The surface this nanobody covers is the side of a β-sheet, together with a neighbouring loop and a short helix, on a bacterial β-hydroxyacyl-ACP dehydratase, an enzyme of fatty acid synthesis. Structures and changes in binding alike come from computer prediction, and none has been measured at the bench.

Target sequence: MSRGKPTSLASSGASNYAVTMHFSLIDRVLARDENGATTLKHVSSAEEYLQDHFPTYPVLPGVMMLEAMIQAARASLPPEPPMVLARAGALKYGAFVRPGDSILVQVSRSATHPDGTSDFRGEVRLVGPGVPLDSEALPKAAAGKFSLRPIRDFAGRGPDMGSEAHRA

Starting nanobody: EVQLVESGGGLVQTGDSLRLSCAASGSISSALSVAWFRQAPGKQRELVARVYVDGSTYYADFAKVRFTISRDTAKQTVYLQMSSLRPEDTAVYYCAVRKFLKKYWGQGTQVTVSS

Predicted complex (target, then binder):
Amino acid sequence: MSRGKPTSLASSGASNYAVTMHFSLIDRVLARDENGATTLKHVSSAEEYLQDHFPTYPVLPGVMMLEAMIQAARASLPPEPPMVLARAGALKYGAFVRPGDSILVQVSRSATHPDGTSDFRGEVRLVGPGVPLDSEALPKAAAGKFSLRPIRDFAGRGPDMGSEAHRA
Amino acid sequence: EVQLVESGGGLVQTGDSLRLSCAASGSISSALSVAWFRQAPGKQRELVARVYVDGSTYYADFAKVRFTISRDTAKQTVYLQMSSLRPEDTAVYYCAVRKFLKKYWGQGTQVTVSS
Repeated sequence: MSRGKPTSLASSGASNYAVTMHFSLIDRVLARDENGATTLKHVSSAEEYLQDHFPTYPVLPGVMMLEAMIQAARASLPPEPPMVLARAGALKYGAFVRPGDSILVQVSRSATHPDGTSDFRGEVRLVGPGVPLDSEALPKAAAGKFSLRPIRDFAGRGPDMGSEAHRA
Repeated sequence: EVQLVESGGGLVQTGDSLRLSCAASGSISSALSVAWFRQAPGKQRELVARVYVDGSTYYADFAKVRFTISRDTAKQTVYLQMSSLRPEDTAVYYCAVRKFLKKYWGQGTQVTVSS
């Protein structure tokens, strides 16, 4: 299922990346504020990245679990400027996520820096029937740290291409 | 950033009812869950009840029949209604909130049930 909500989340008017997004790893935002977000995603067998990359091993790749944490973190940030991955570290992977599973993604901001970079910690857990969403018994599929930064002006108008240096 | 203050504890007799309150000084509307735990002297802290963001609840076996957890989102308050209290319910009761990857704890309120 390559259909996230097509325009309501991505129709902020900025980069309008909804027309360029090939998939969403968020079905619902269960909670968010300036310090983090909790999201839920059902992983279907129709996910385009599963069909192209793992036809005989239908599991959600670790890089997609990092992307899910990144998308959750973006939900806790202002829509402008667009935020991109600056670095990731301490990534650990655990339980496999397969089509038919749902994942609970939680991210918390640990720091904000003067250049606009935000540091996060994140976890991805498998959602199972009858197991409470905040239970330590939910299998951890991934955990790690990462940072998001404002996009740099390279292909057009970004927030900080040289312009910040000239504003003074 | 979230401070939790429990109240409503005290000394009661076997068979009495008591309602505990947990007031938050910060927003808990983004909390995945709010829970009550208890710790009797010399024992480990144990879960009593939990309420989740979707309104669903979970109870420890000892609490299923006698206790009810509820949430008033307008007041940023969580309650634990306890009935048919027994001496073994004597403990410090703690409110806990899980907000993303962080847990916050109150200081606790003492419940003492005399025979």

Residues are numbered sequentially along each chain, without an antibody numbering scheme. At the start, the binder's CDR3 loop lies against the target's strands through Phe100 and Leu101, while Arg50 and Tyr52 of CDR2 meet the target loop around Asp134. Each mutant is compared with the reference, meaning the best design so far.

## Mutant 1: alanine at 100

With p.Phe100Ala in CDR3, predicted affinity is far lower. The binder's Phe100 rests on target Ala31, Arg32, Asp33, Asn35, Gly36 and Ala37, and its backbone hydrogen-bonds to Gln106. The mutant has no reliable bound structure, probably because a methyl group covers so little of that patch.

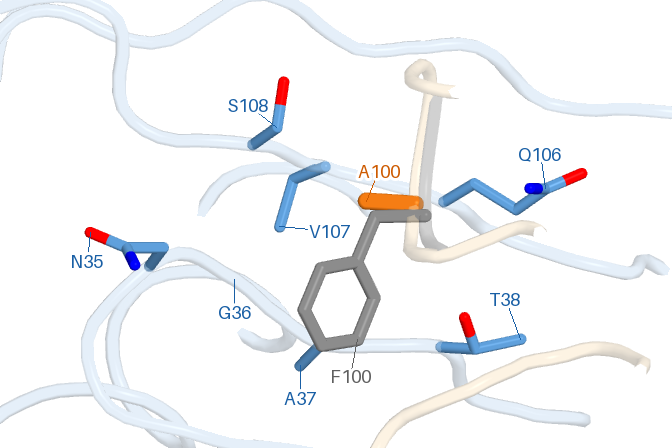
The p.Phe100Ala site near target Gly36, Ala37 and Gln106, with the old side chain in gray, the new one in orange and target residues in blue. Each close-up shows one of several predicted models, with close polar atoms joined by dashes; the text goes by what most predictions agree on, which may be fewer bonds.

## Mutant 2: isoleucine at 53

The CDR2 mutation p.Val53Ile leaves predicted affinity essentially unchanged. Valine only grazes target Leu30, whereas isoleucine, one carbon larger, packs against it. The closer contact brings no clear benefit here, and the starting design remains the reference.

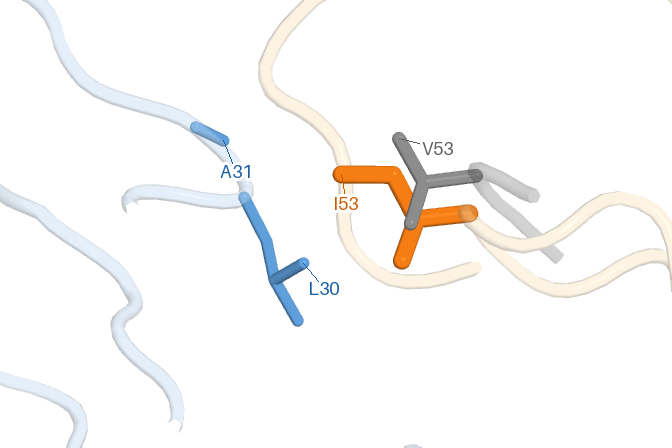
The p.Val53Ile site beside target Leu30 and Ala31.

## Mutant 3: tryptophan at 100

Predicted affinity is much lower for p.Phe100Trp. Tryptophan is aromatic too, yet phenylalanine's fit against the target's Ala31 to Ala37 stretch gives way to an uncertain placement of the binder. The double ring may be too bulky or the wrong shape.

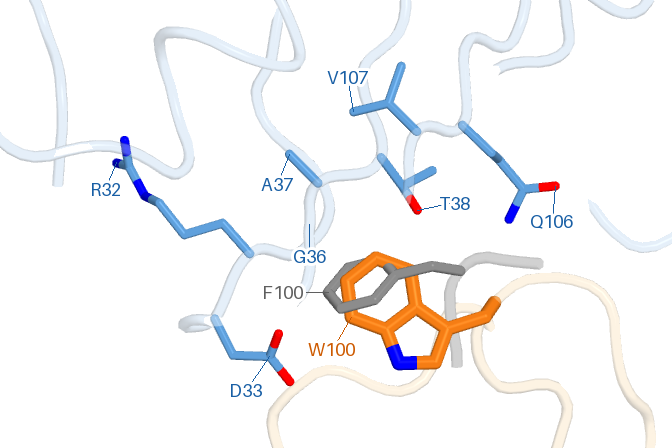
The p.Phe100Trp site with target Arg32, Asp33, Gly36 and Ala37.

## Mutant 4: threonine at 100

Introducing p.Phe100Thr lowers predicted affinity sharply. No dependable complex emerges, so there are no new contacts to inspect. A short, branched, polar side chain is presumably a poor substitute for a flat ring lying over target Gly36 and Ala37.

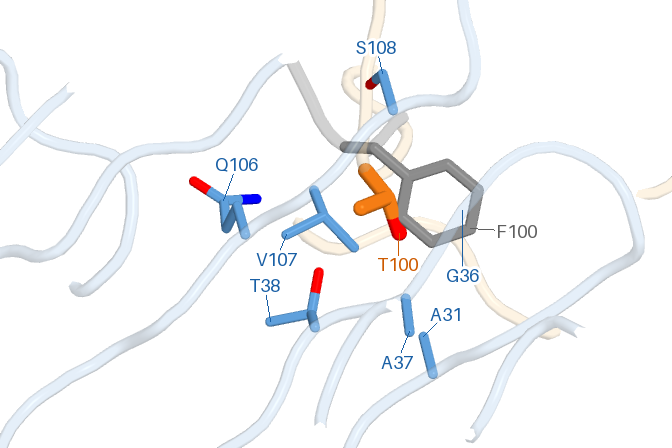
The p.Phe100Thr mutant overlaid on the reference pose, near target Gly36, Ala37 and Thr38.

## Mutant 5: aspartate at 33

In CDR1, p.Ser33Asp gives far lower predicted affinity. The binder's Ser33 has no persistent contact with the target and the mutant cannot be placed with confidence, so contacts do not explain the loss. Repulsion from nearby target Asp134 is one possibility, and a disturbed binder loop is another.

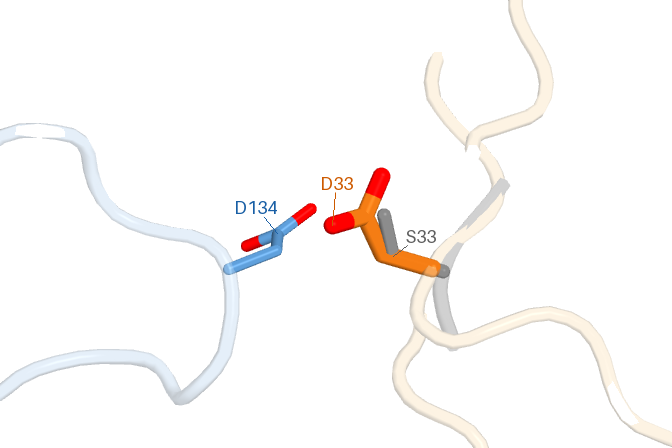
The p.Ser33Asp mutant overlaid on the reference pose, with target Asp134.

## Mutant 6: methionine at 100

For p.Phe100Met, predicted affinity is again much lower. Methionine is hydrophobic and fairly large, but no convincing binding mode replaces phenylalanine's packing on the target. Together with the other substitutions here, this suggests that the ring's size and shape matter beyond its hydrophobicity.

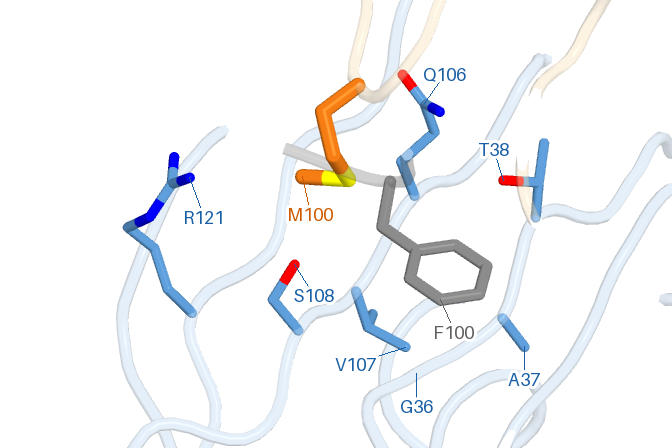
The p.Phe100Met site among target Gly36, Ala37, Gln106 and Ser108.

## Mutant 7: proline at 101

A large drop in predicted affinity follows p.Leu101Pro in CDR3. The binder's Leu101 lies across target Gln106, Ser108, Arg121, Gly122 and Glu123, with a backbone hydrogen bond to Ser108. Proline lacks a backbone NH and restricts the loop's shape, either of which could explain why the mutant finds no well-defined pose.

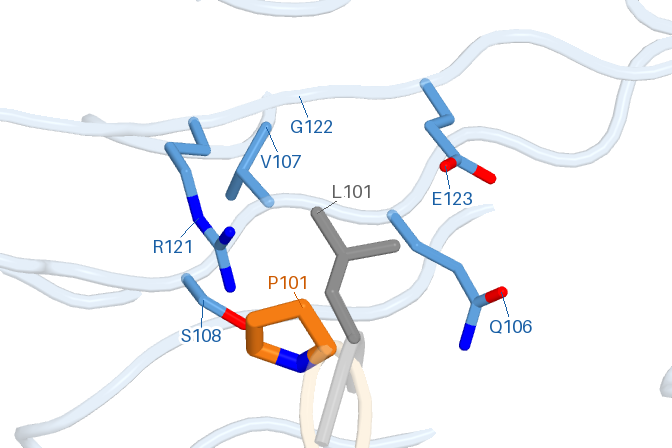
The p.Leu101Pro mutant overlaid on the reference pose, near target Gln106, Ser108 and Glu123.

## Mutant 8: threonine at 101

Predicted affinity stays about level with p.Leu101Thr. Threonine gives up leucine's packing on target Arg121 and Gly122, but touches Val107, keeps the backbone bond to Ser108 and adds a side-chain hydrogen bond to it. Elsewhere, binder Ser30 packs on target Asp33, and binder Arg50 and Arg98 form salt bridges with Glu136 and Glu123, respectively. These gains may offset the lost packing, but the mutation is not carried forward.

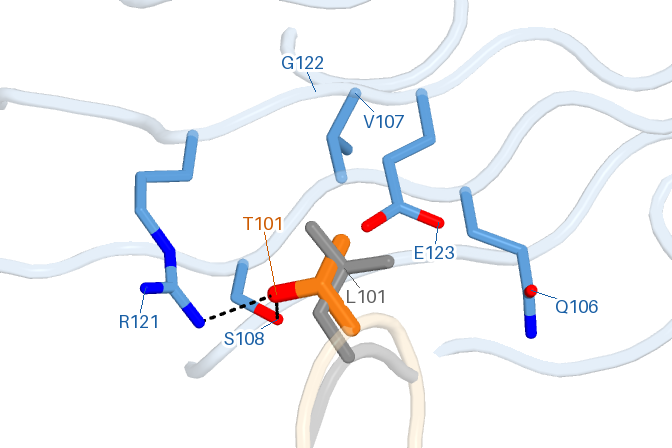
The p.Leu101Thr site with target Gln106, Val107, Ser108 and Glu123.

## Mutant 9: aspartate at 101

The p.Leu101Asp mutant has lower predicted affinity. Its position on the target is uncertain, leaving nothing definite in place of leucine's contacts. Since neutral threonine is tolerated, the trouble may be a negative charge close to target Glu123.

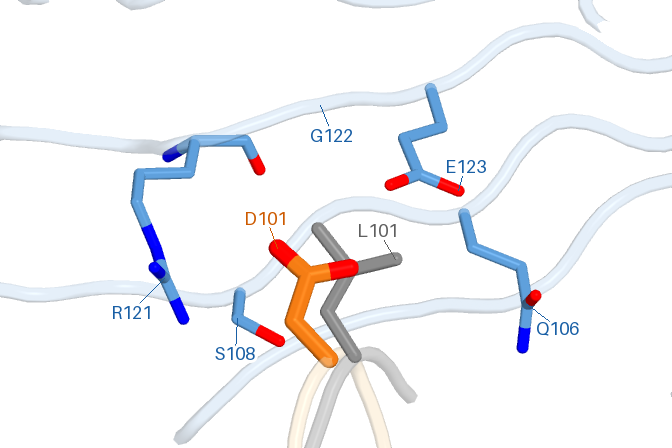
The p.Leu101Asp mutant overlaid on the reference pose, near target Ser108, Arg121 and Glu123.

## Mutant 10: glutamate at 98

With p.Arg98Glu in CDR3, predicted affinity is higher. The binder's Arg98 hydrogen-bonds to target Gln106 but sits near the like charge of Arg125. Glutamate removes that pairing and hydrogen-bonds to Ser135 instead.

The wider interface shifts as well. Binder Leu32 now packs on target Leu104, and binder Asp54 on Leu133. The backbone bond from binder Phe100 moves from Gln106 to Ser108, and binder Ser30 loses its hydrogen bond to target Asp33. Both relieved repulsion and this resettling may contribute. The mutant becomes the reference.

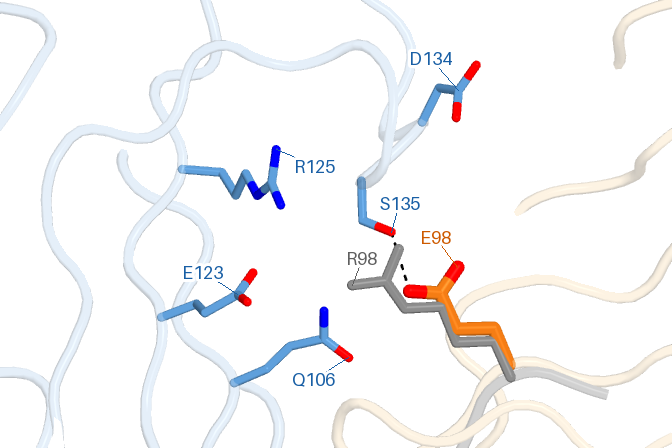
The p.Arg98Glu site with target Gln106, Arg125 and Ser135.

## Mutant 11: isoleucine at 101

Adding p.Leu101Ile makes predicted affinity far lower. Leucine still spans the target strands carrying Gln106 and Glu123, but its isomer yields no trustworthy complex. Branching next to the backbone might interfere, yet threonine shares that feature and is tolerated in the starting design, so the cause is unresolved.

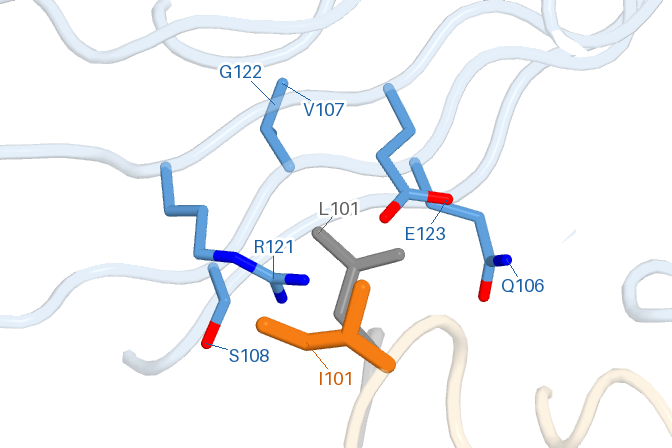
The p.Leu101Ile mutant overlaid on the reference pose, near target Gln106, Ser108 and Arg121.

## Mutant 12: serine at 53

Predicted affinity falls steeply with p.Val53Ser. In the current reference, binder Val53 packs on target Leu30, which the small, polar serine hardly reaches. Binder Asp54 also loses target Leu133, and Phe100 loses Asn35. The hydrophobic contact with Leu30 seems to help seat the rest of the interface.

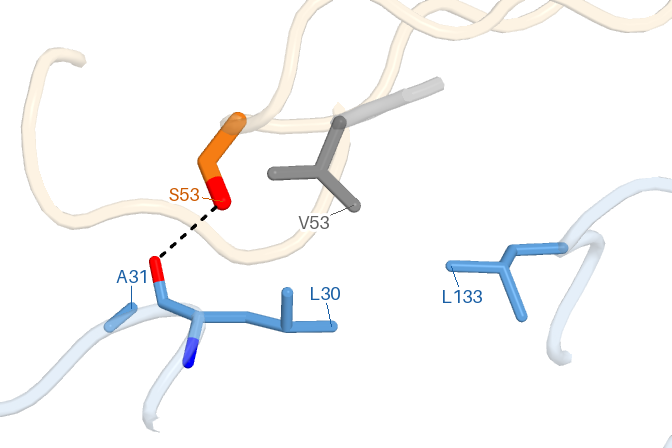
The p.Val53Ser site with target Leu30, Ala31 and Leu133.

## Mutant 13: isoleucine at 53, with Glu98

On the Glu98 background, p.Val53Ile raises predicted affinity. Both valine and isoleucine pack on target Leu30, so the contacts alone do not explain the gain. The shifted interface may let the extra carbon fit more snugly, showing how a once neutral mutation can depend on its context. Ile53 joins Glu98 in the reference.

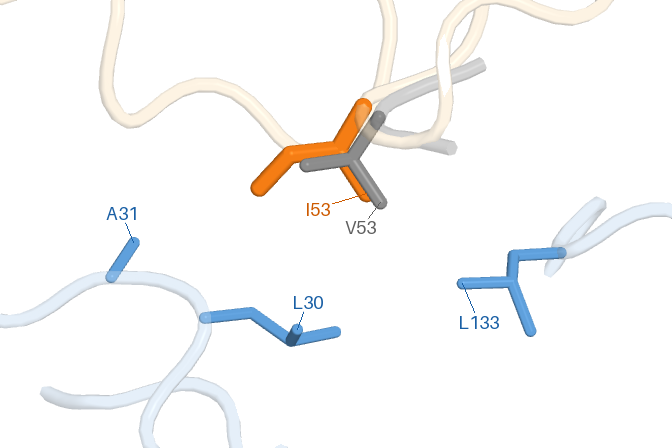
The p.Val53Ile site on the Glu98 background, with target Leu30, Ala31 and Leu133.

## Mutant 14: arginine at 52

The CDR2 mutation p.Tyr52Arg gives higher predicted affinity. Tyrosine packs on target Pro132, Leu133 and Asp134 and hydrogen-bonds to Asp134. Arginine keeps the packing on Pro132 and Asp134 and forms a salt bridge with the latter, which binder Arg50 now packs against too. Better charge pairing on this acidic loop apparently outweighs losing the Leu133 contact and the salt bridge from binder Lys103 to target Glu136. The reference now includes Arg52.

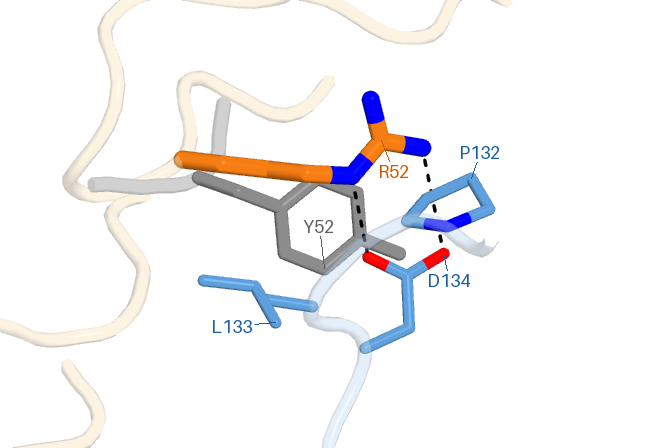
The p.Tyr52Arg site beside target Pro132, Leu133 and Asp134.

## Mutant 15: asparagine at 50

Predicted affinity is lower with p.Arg50Asn in CDR2. The binder's Arg50 forms salt bridges with target Asp134 and Glu136, while the shorter, neutral asparagine makes no lasting contact. Binder Leu32 picks up target Gln106 and Ser135, and Arg52 trades Pro132 for Leu133, but these changes do not seem to repay the lost charge pairing. Arg50 stays.

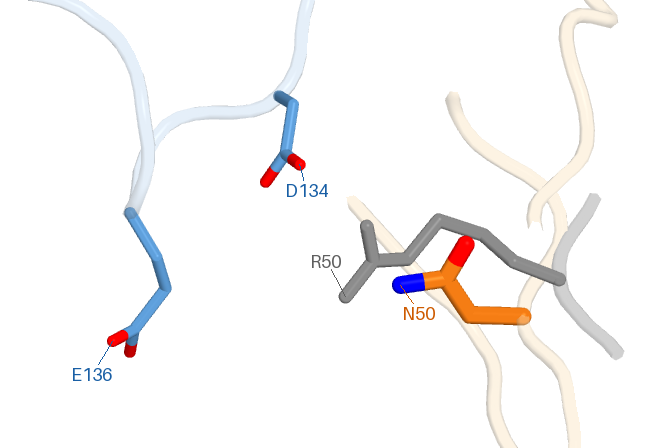
The p.Arg50Asn site with target Asp134 and Glu136.

## Mutant 16: asparagine at 100

The mutation p.Phe100Asn lowers predicted affinity. Asparagine keeps the backbone bond to target Ser108 and hydrogen-bonds to Asp33, but phenylalanine's broad packing is gone. The loss is milder than for the earlier substitutions here, though the different reference prevents a direct comparison. Phe100 is retained.

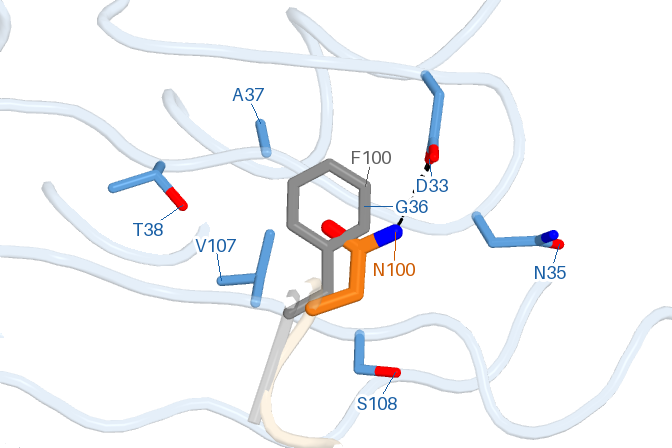
The p.Phe100Asn site with target Asp33, Gly36, Ala37 and Ser108.

## What the target asks of a binder

The best design is mutant 14, which carries p.Tyr52Arg + p.Val53Ile + p.Arg98Glu. Its predicted affinity is far higher than that of the starting nanobody, and its interface is modelled with confidence.

Final nanobody: EVQLVESGGGLVQTGDSLRLSCAASGSISSALSVAWFRQAPGKQRELVARVRIDGSTYYADFAKVRFTISRDTAKQTVYLQMSSLRPEDTAVYYCAVEKFLKKYWGQGTQVTVSS

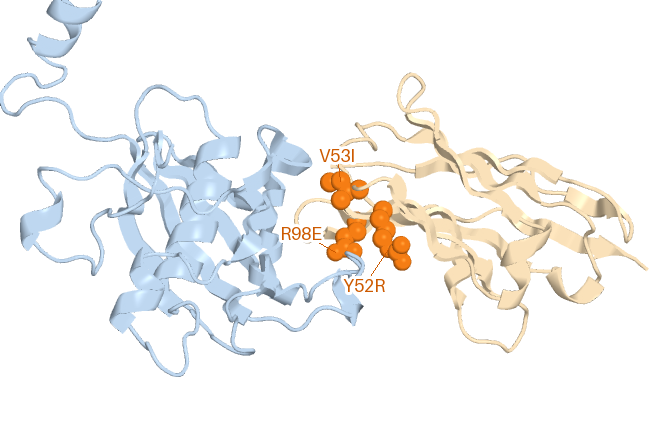
The final complex, with the target in pale blue, the binder in pale orange and side chains that differ from the start as orange spheres.

On the target's strands, the predictions favor phenylalanine at binder position 100, covering the patch from Ala31 to Ala37 with its backbone bonded to Ser108. Beside it they favor keeping Leu101, although threonine does as well in the starting design. Position 53 needs a hydrophobic side chain against target Leu30, preferably isoleucine once Glu98 is present. Binder Leu32 on target Leu104 and binder Lys99 paired with target Asp33 also contribute contacts, but neither is tested by mutation.

Charge preferences are local. The predictions favor arginines at binder positions 50 and 52, facing the acidic patch of target Asp134 and Glu136. At 98 they prefer glutamate, bonded to target Ser135, over an arginine near Arg125, even though the glutamate ends up close to Glu136. They argue against every tested replacement of Phe100, against proline, aspartate or isoleucine at 101, and against aspartate at 33, asparagine at 50 and serine at 53.